# Reading an antibody interface with a DUF3846 protein

A glutamate in a loop of the target, a DUF3846 domain-containing protein, sits where the heavy chain (HC) and light chain (LC) of an antibody Fv can both reach it.

Target sequence: MKLYEVGCIVKDVQPKNGEKISLEEAQALVDGYVELVHLNDDNILLCDEEGLLKHKPINTLATIQARGLGWKGSYLVGSVLFLKDKEF

Starting Fv: VH: QVQLVQSGAEVKKPGASVKVSCKAFGYKFTHHNIHWVRQAPGQGLEWVGWIEPKVGMTRYAQKFQGRVTMTRDTSISTAYMELSRLRSDDTAVYYCARSDQYHPHTLDSWGQGTMVTVSS VL: DIQMTQSPSSVSASVGDRVTIACQASQYIDIHLNWYQQRPGKAPQLLIYAASTLQSGVPSRFSGSGSGTDFTLTINSLQPEDFATYYCQQGLSSPPTFGGGTKLEIK

The predicted pose of the binder on its target:
Amino acid sequence: MKLYEVGCIVKDVQPKNGEKISLEEAQALVDGYVELVHLNDDNILLCDEEGLLKHKPINTLATIQARGLGWKGSYLVGSVLFLKDKEF
Amino acid sequence: QVQLVQSGAEVKKPGASVKVSCKAFGYKFTHHNIHWVRQAPGQGLEWVGWIEPKVGMTRYAQKFQGRVTMTRDTSISTAYMELSRLRSDDTAVYYCARSDQYHPHTLDSWGQGTMVTVSS
Amino acid sequence: DIQMTQSPSSVSASVGDRVTIACQASQYIDIHLNWYQQRPGKAPQLLIYAASTLQSGVPSRFSGSGSGTDFTLTINSLQPEDFATYYCQQGLSSPPTFGGGTKLEIK
């Protein structure tokens, strides 16, 4: 699974226990209460549910990546975790 | 075609609990949040909370925190809202509504509503 | 919480009229504003999302505009089925909050 940070930074991330990331781990990575977004049958992303309210910066690279996977929203903000549906 | 079918009307006394069901048809149940919105007679719309059906994450409006529990059963594509310690001002129609896939606070399909009446 | 203020609370109009309903958010919500129509005795129905995008199946006489804090819903050439209550709702974040509603009545 890959964490997209603002500033075009991409990090590989592994769950602490097994193949699935926990809600607590996900919330720490996105720095907020988790919002789950389904991109297609196999891929999801997790982001801060309050990211827009908190005025987090636009994450251009995450936005492009999400659209390449079928997302049809406007833009994503803050740190975004991309993963397989089965990994959460 | 997307459809949300709710359980029937309920009459309760103050202090009781009510559990309303919302069965989803025509879409992937785990791919959209379910919101609960209520409307007291002659009044506007009031958001109660939402549940994310894949893992069961919830958010509740502050005024309902501690009295509301939202759950789901993915095997039958059904969401539930339970409201406890009922009072007369909980008398309302309770709607479930599905979020849009890409706009999680946009409610693109609504159930028919469940009237809950709380009276002594 | 983001407060949504609608005006007017009610309006009387005739078939064929143009009606404009206003909605104001207590803080910046960009374009994250939805409009719902509720006919008497029925559940609400989504009309417009993202301030100006019509939901599928909604007649083109409905339009939405605005961004930031100030939004409008316009009905051009009012039809008999348009006599209903209209709600705005911010979709920026939880809790999603609704305006007080605008009741559109036949004159």

That glutamate is Glu49. Binder residues carry HC or LC, and unprefixed residues belong to the target. Numbering is sequential along each chain, not by an antibody scheme. All structures and binding outcomes here are computed, not measured. Each trial is compared with the baseline, the best design so far.

## Trial 1

Does HC p.Lys54Ile favour binding or disfavour it? The prediction strongly disfavours it.

In CDR-H2, HC Lys54 forms a salt bridge with Asp85, hydrogen-bonds to the Asp85 and Phe88 backbones, and rests against Leu36. With isoleucine, no reliable binding arrangement emerges, probably because a hydrocarbon side chain cannot replace those polar links.

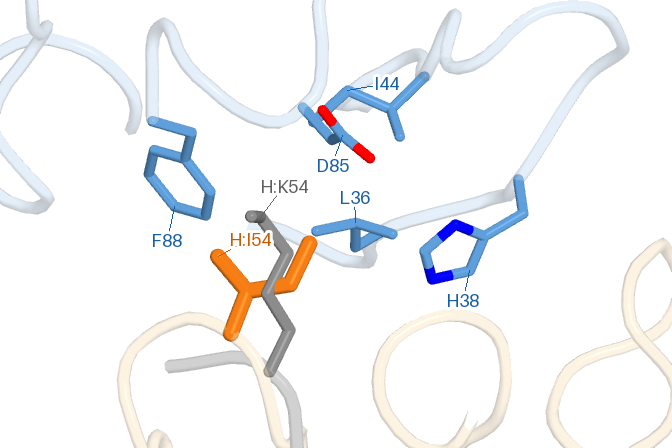
HC p.Lys54Ile near Leu36, Asp85 and Phe88, with the old side chain gray, the new one orange and target residues blue. Only one of the repeated predictions is pictured each time, with dashes for its possible hydrogen bonds; only those that persist from model to model count as bonds in the text.

## Trial 2

Is binding gained or reduced with HC p.His105Arg? Predicted binding is gained, and this becomes the baseline.

HC His105 in CDR-H3 hydrogen-bonds to Glu49. Arginine forms salt bridges with both Glu35 and Glu49, so a longer, positively charged side chain appears to suit this acidic pair.

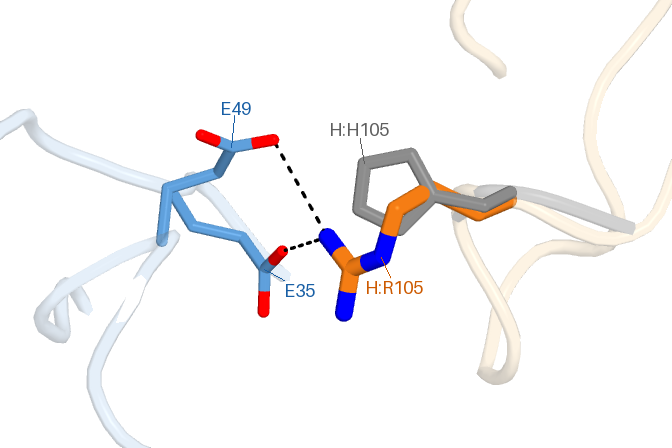
HC p.His105Arg beside Glu35 and Glu49.

## Trial 3

What would you expect HC p.Tyr102Phe, HC p.Pro104Thr, HC p.Arg105His and LC p.Leu92His to do to binding? They are predicted to weaken it.

HC His105 gives up both salt bridges, HC Phe102 lacks the hydroxyl that bonds to the Gly70 backbone, and LC His92 loses Leu53. HC Thr104 adds a hydrogen bond to Glu35. Undoing the previous gain probably explains part of the decline.

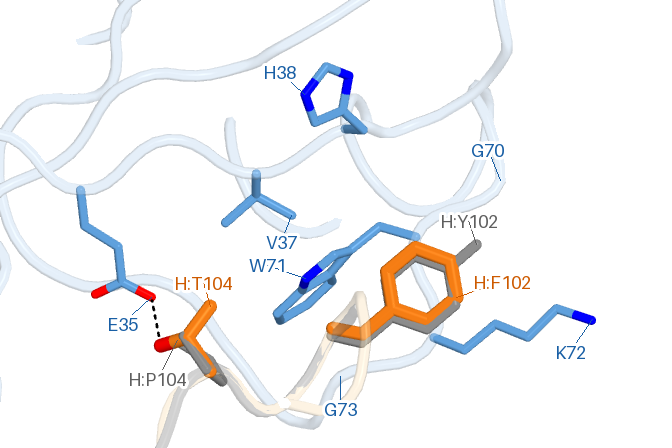
HC p.Tyr102Phe and HC p.Pro104Thr near Glu35, Gly70, Trp71 and Lys72.

## Trial 4

Is combining HC p.Met57Leu, HC p.Tyr102Met, LC p.Gln27Phe and LC p.Ser93Tyr affinity-enhancing, affinity-reducing or neutral? It is modelled as sharply affinity-reducing.

HC Met102 loses the tyrosine's bond to Gly70 and its packing against Trp71 and Lys72. HC Leu57 keeps Leu23 but leaves Val34 and Phe88. LC Tyr93 adds contact with Leu52, while LC Phe27 finds no lasting partner. The lost packing may matter, but no substitution is isolated.

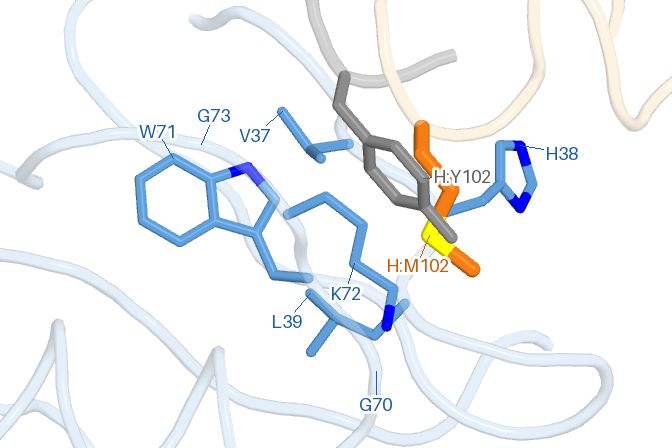
HC p.Tyr102Met near Leu39, Gly70, Trp71 and Lys72.

## Trial 5

Does HC p.His103Trp favour binding or disfavour it? It favours predicted binding and is carried forward.

HC His103 in CDR-H3 only grazes Lys72, whereas tryptophan lies against Gly73 and Ser74. Its broad ring plausibly covers more of this loop, where glycine leaves the backbone accessible.

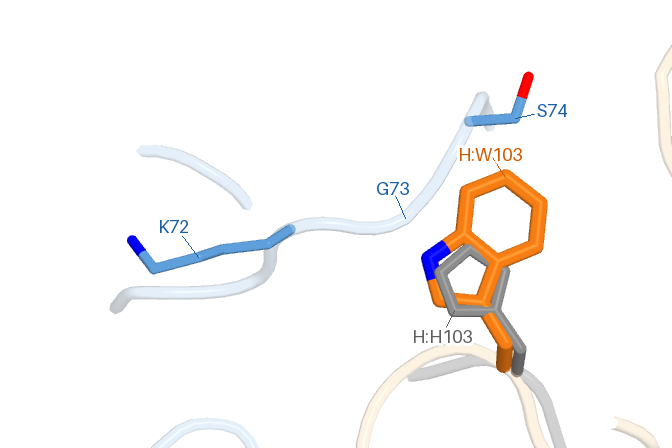
HC p.His103Trp beside Lys72, Gly73 and Ser74.

## Trial 6

Is binding gained or reduced with HC p.Thr30Asn, HC p.Arg105Lys, LC p.Ser93Ala and LC p.Pro96Leu? It is gained in the prediction, and all four enter the baseline.

HC Lys105 keeps both salt bridges and adds a hydrogen bond to the Glu49 backbone. HC Asn30 preserves a backbone bond to His38, LC Ala93 still touches Leu53, and LC position 96 still has no stable target contact. Elsewhere, HC His31 gains a bond to His38 and HC Met57 leaves Phe88. The credit belongs to the group.

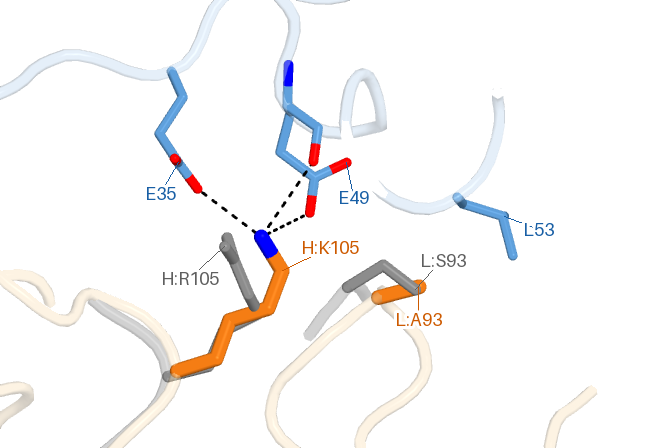
HC p.Arg105Lys and LC p.Ser93Ala with Glu35, Glu49 and Leu53.

## Trial 7

What, if anything, would you expect HC p.Glu52Ile to do? It is predicted to weaken binding.

Both side chains meet Leu36 from CDR-H2. However, HC Lys54 loses its own Leu36 contact, and hydrogen bonds from HC His31 to His38 and HC Thr58 to Tyr33 disappear. The branched isoleucine may disturb the surrounding fit.

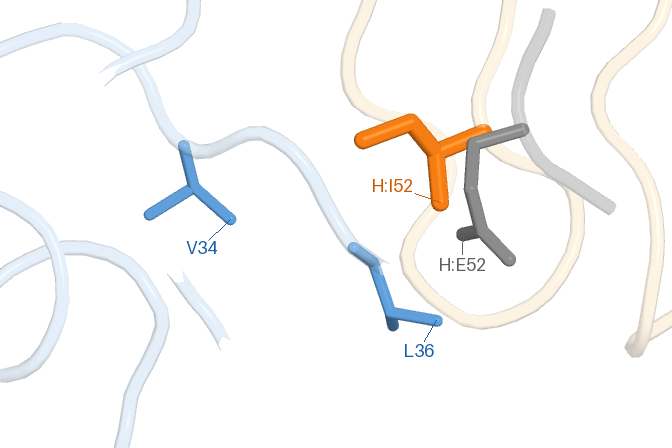
HC p.Glu52Ile beside Val34 and Leu36.

## Trial 8

How would you classify HC p.Trp103Tyr, HC p.Lys105Arg, LC p.Ile31Gly and LC p.Leu92Tyr together? They are computed to be affinity-reducing.

HC Tyr103 keeps Gly73 but loses Ser74 and the baseline tryptophan's bond to the Lys72 backbone. HC Arg105 bridges only to Glu35, LC Gly31 loses a faint touch on Ser74, and LC Tyr92 trades Leu53 for a bond to the Leu52 backbone. Poorer coverage of the Gly73 loop is one possible cause.

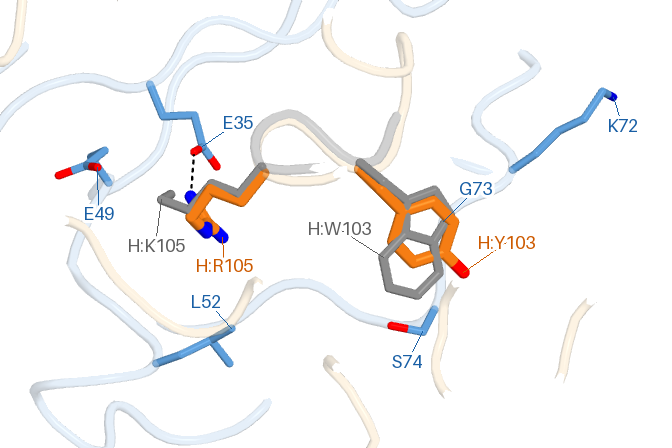
HC p.Trp103Tyr and HC p.Lys105Arg near Glu35, Glu49, Gly73 and Ser74.

## Trial 9

Do HC p.Val55Ala, HC p.Lys105Arg, LC p.Leu92Tyr and LC p.Ser94Glu favour binding or disfavour it? They heavily disfavour predicted binding.

No dependable complex emerges, so the new contacts are unknown. In the baseline, HC Val55 touches Phe88 and LC Ser94 hydrogen-bonds to Glu49. A glutamate replacing that serine could repel Glu49, though it is not tested alone.

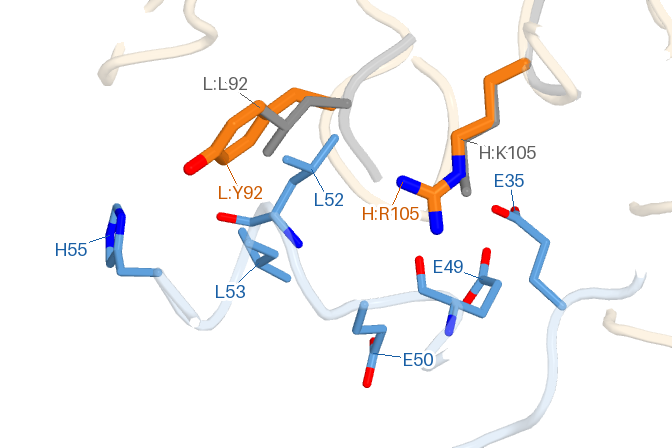
HC p.Lys105Arg and LC p.Leu92Tyr, overlaid on the baseline pose, near Glu35, Glu49, Leu52 and Leu53.

## Trial 10

Is binding gained or reduced with HC p.Val55Trp, HC p.Thr58Ser, HC p.Arg59Ile and HC p.Tyr102Arg? Modelled binding is greatly reduced.

HC Ile59 cannot keep the arginine's salt bridges to Glu49 and Glu50. HC Arg102 still bonds to Gly70 but leaves Trp71 and Lys72, and HC Ser58 loses Tyr33. Although HC Trp55 adds Ile21, Ser22 and Leu23, the binder shifts and CDR-H1 loses bonds to His38 and Asp41. Extra packing apparently cannot compensate.

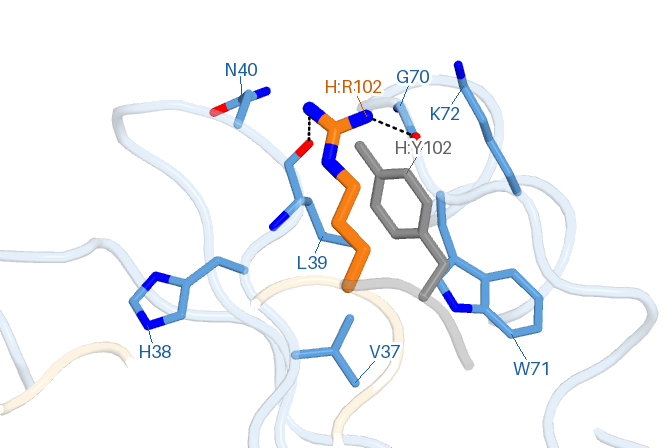
HC p.Tyr102Arg near Leu39, Gly70, Trp71 and Lys72.

## Trial 11

What would you expect LC p.Leu92Tyr alone to do? Probably nothing, as predicted binding is about the same. The baseline stays.

This CDR-L3 position keeps Leu52 and exchanges packing against Leu53 for a hydrogen bond to the Leu52 backbone, seemingly an even trade.

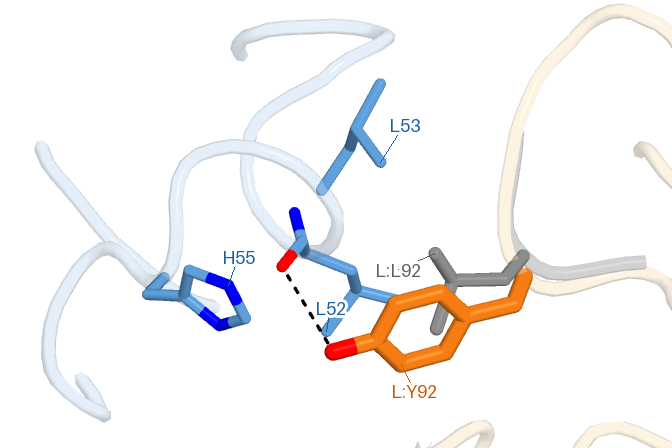
LC p.Leu92Tyr beside Leu52, Leu53 and His55.

## Trial 12

Are HC p.His31Tyr, HC p.Val55Tyr, HC p.Thr58Asn and HC p.Tyr102Phe together affinity-enhancing, affinity-reducing or neutral? The prediction is affinity-reducing.

HC Tyr31 adds hydrogen bonds to Asn40 and Asp41, and HC Asn58 keeps the backbone bond to Tyr33. HC Tyr55 reaches Leu36 and the Asp85 backbone just as HC Lys54 loses them, suggesting competition between neighbours. HC Phe102 retains its packing but loses the Gly70 bond, another possible cost.

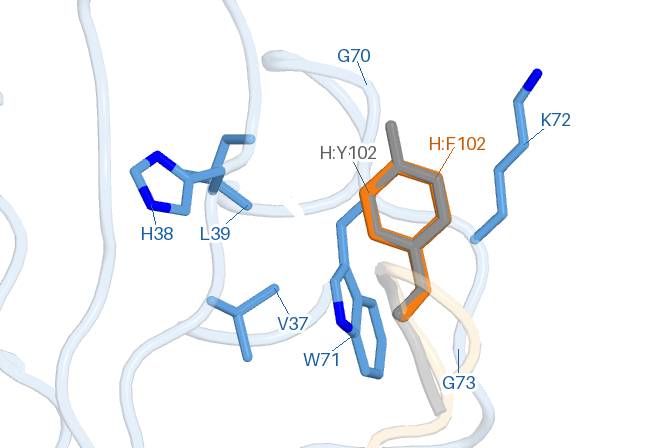
HC p.Tyr102Phe near Val37, Gly70, Trp71 and Lys72.

## Trial 13

Does HC p.Trp50Val favour binding or disfavour it? Neither, the prediction suggests, so the baseline stays.

Valine gives up the tryptophan's packing against Tyr33 and Glu49, while HC Tyr102 gains a bond to the Leu39 backbone. Either this CDR-H2 contact contributes little or the new bond offsets its loss.

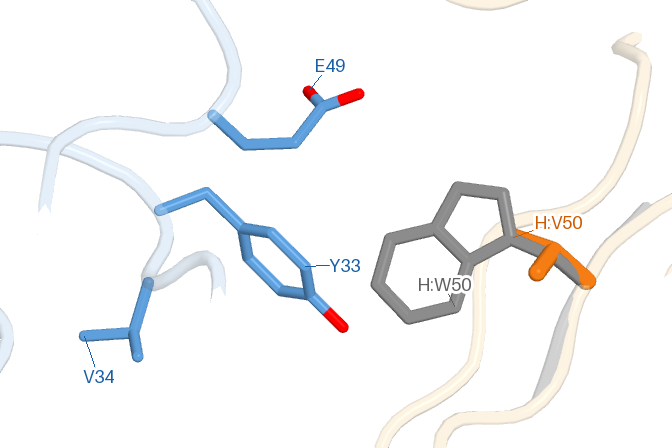
HC p.Trp50Val near Tyr33, Val34 and Glu49.

## Trial 14

Is binding gained or reduced with LC p.Asp30Thr? Computed binding is essentially unchanged, and aspartate stays.

The CDR-L1 hydrogen bond to Tyr75 disappears, and HC Tyr102 again picks up Leu39. The lost bond appears dispensable.

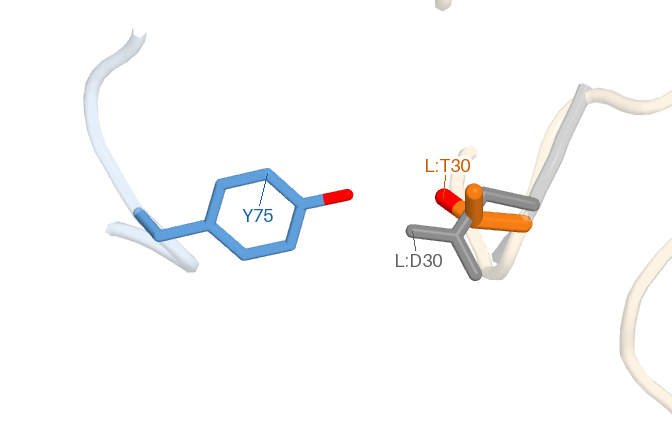
LC p.Asp30Thr beside Tyr75.

## Trial 15

What would you expect from HC p.Asn30Ser, HC p.Trp50Tyr, HC p.Tyr102Val and LC p.Ala93Leu? Predicted binding is much weaker.

HC Ser30 and LC Leu93 preserve their contacts, and HC Tyr50 trades Tyr33 for a hydrogen bond to Glu49. HC Val102 keeps only Lys72, losing Gly70 and Trp71, while HC Trp103 loses its Lys72 bond. The short valine is a likely contributor, though not an isolated one.

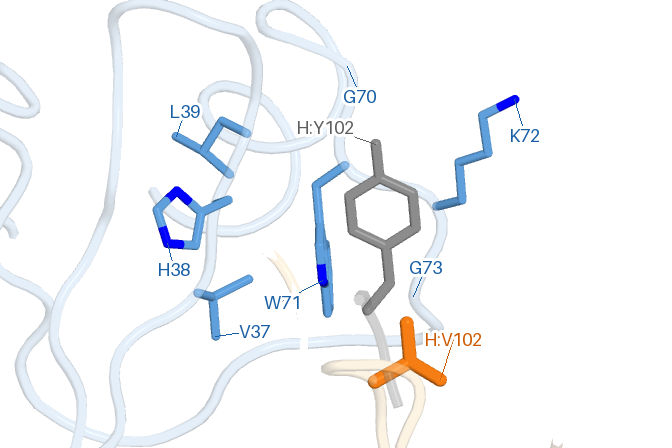
HC p.Tyr102Val near Gly70, Trp71 and Lys72.

## Trial 16

Is HC p.Lys105Arg alone affinity-enhancing, affinity-reducing or neutral? It is modelled as roughly neutral, and lysine stays.

Arginine keeps the Glu35 salt bridge but loses the links to Glu49. Positive charge seems to matter more than the exact bonds, so this swap alone probably does not explain trials 6, 8 or 9.

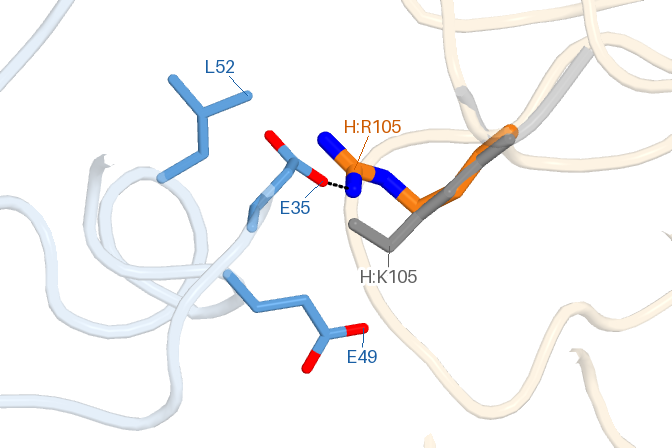
HC p.Lys105Arg near Glu35, Glu49 and Leu52.

## Trial 17

Does HC p.His31Tyr favour binding or disfavour it? Neither, by prediction, and it is not carried forward.

In CDR-H1, tyrosine still leans on His38 but drops the hydrogen bond, and HC Lys28 loses its salt bridge to Asp41. The contacts do not explain why these losses cost so little.

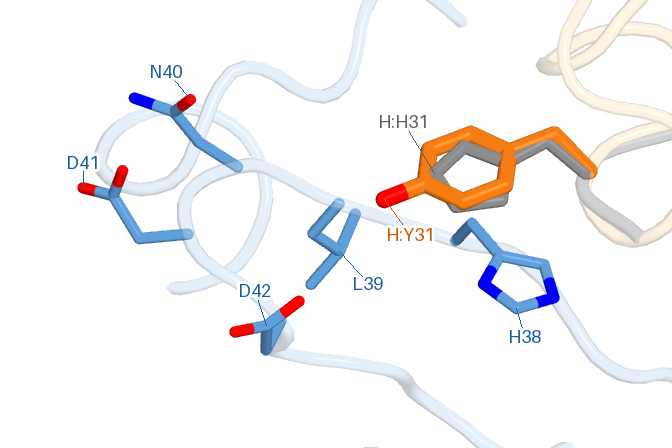
HC p.His31Tyr near His38, Asn40 and Asp41.

## What this target wants

The best design is that of trial 6, predicted to bind far better than the start, with a confidently modelled interface. It carries HC p.Thr30Asn, HC p.His103Trp, HC p.His105Lys, LC p.Ser93Ala and LC p.Pro96Leu.

Final Fv: VH: QVQLVQSGAEVKKPGASVKVSCKAFGYKFNHHNIHWVRQAPGQGLEWVGWIEPKVGMTRYAQKFQGRVTMTRDTSISTAYMELSRLRSDDTAVYYCARSDQYWPKTLDSWGQGTMVTVSS VL: DIQMTQSPSSVSASVGDRVTIACQASQYIDIHLNWYQQRPGKAPQLLIYAASTLQSGVPSRFSGSGSGTDFTLTINSLQPEDFATYYCQQGLASPLTFGGGTKLEIK

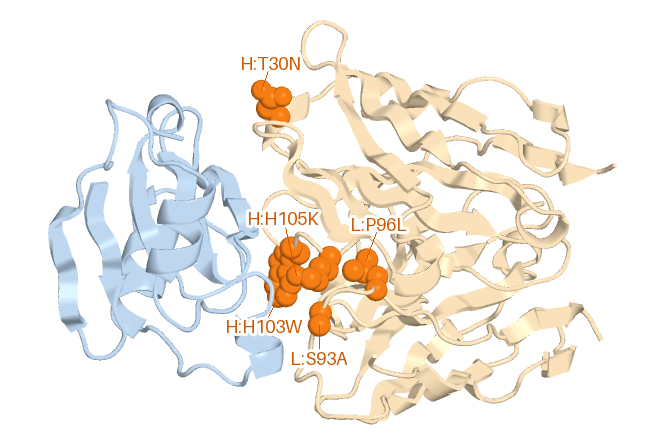
The whole final complex, with the target pale blue, the binder pale orange and side chains that differ from the start as orange spheres.

The predictions favour positive charge facing the target's acids: lysine at HC 54 for Asp85, and lysine or arginine at HC 105 near Glu35 and Glu49. They also favour tryptophan at HC 103 against Gly73 and Ser74, and glutamate over isoleucine at HC 52.

HC Tyr102 appears worth keeping for both its ring and its hydroxyl, since every variant replacing it fares worse, although always alongside other substitutions. Support for HC Arg59 and LC Ser94 near Glu49 likewise comes only from grouped changes. HC 31, HC 50, LC 30 and LC 92 each tolerate the single substitution tried.

The predictions argue against removing those positive charges, shrinking the CDR-H3 aromatics and, more tentatively, placing an acid beside Glu49 or crowding HC Lys54 with a bulky neighbour.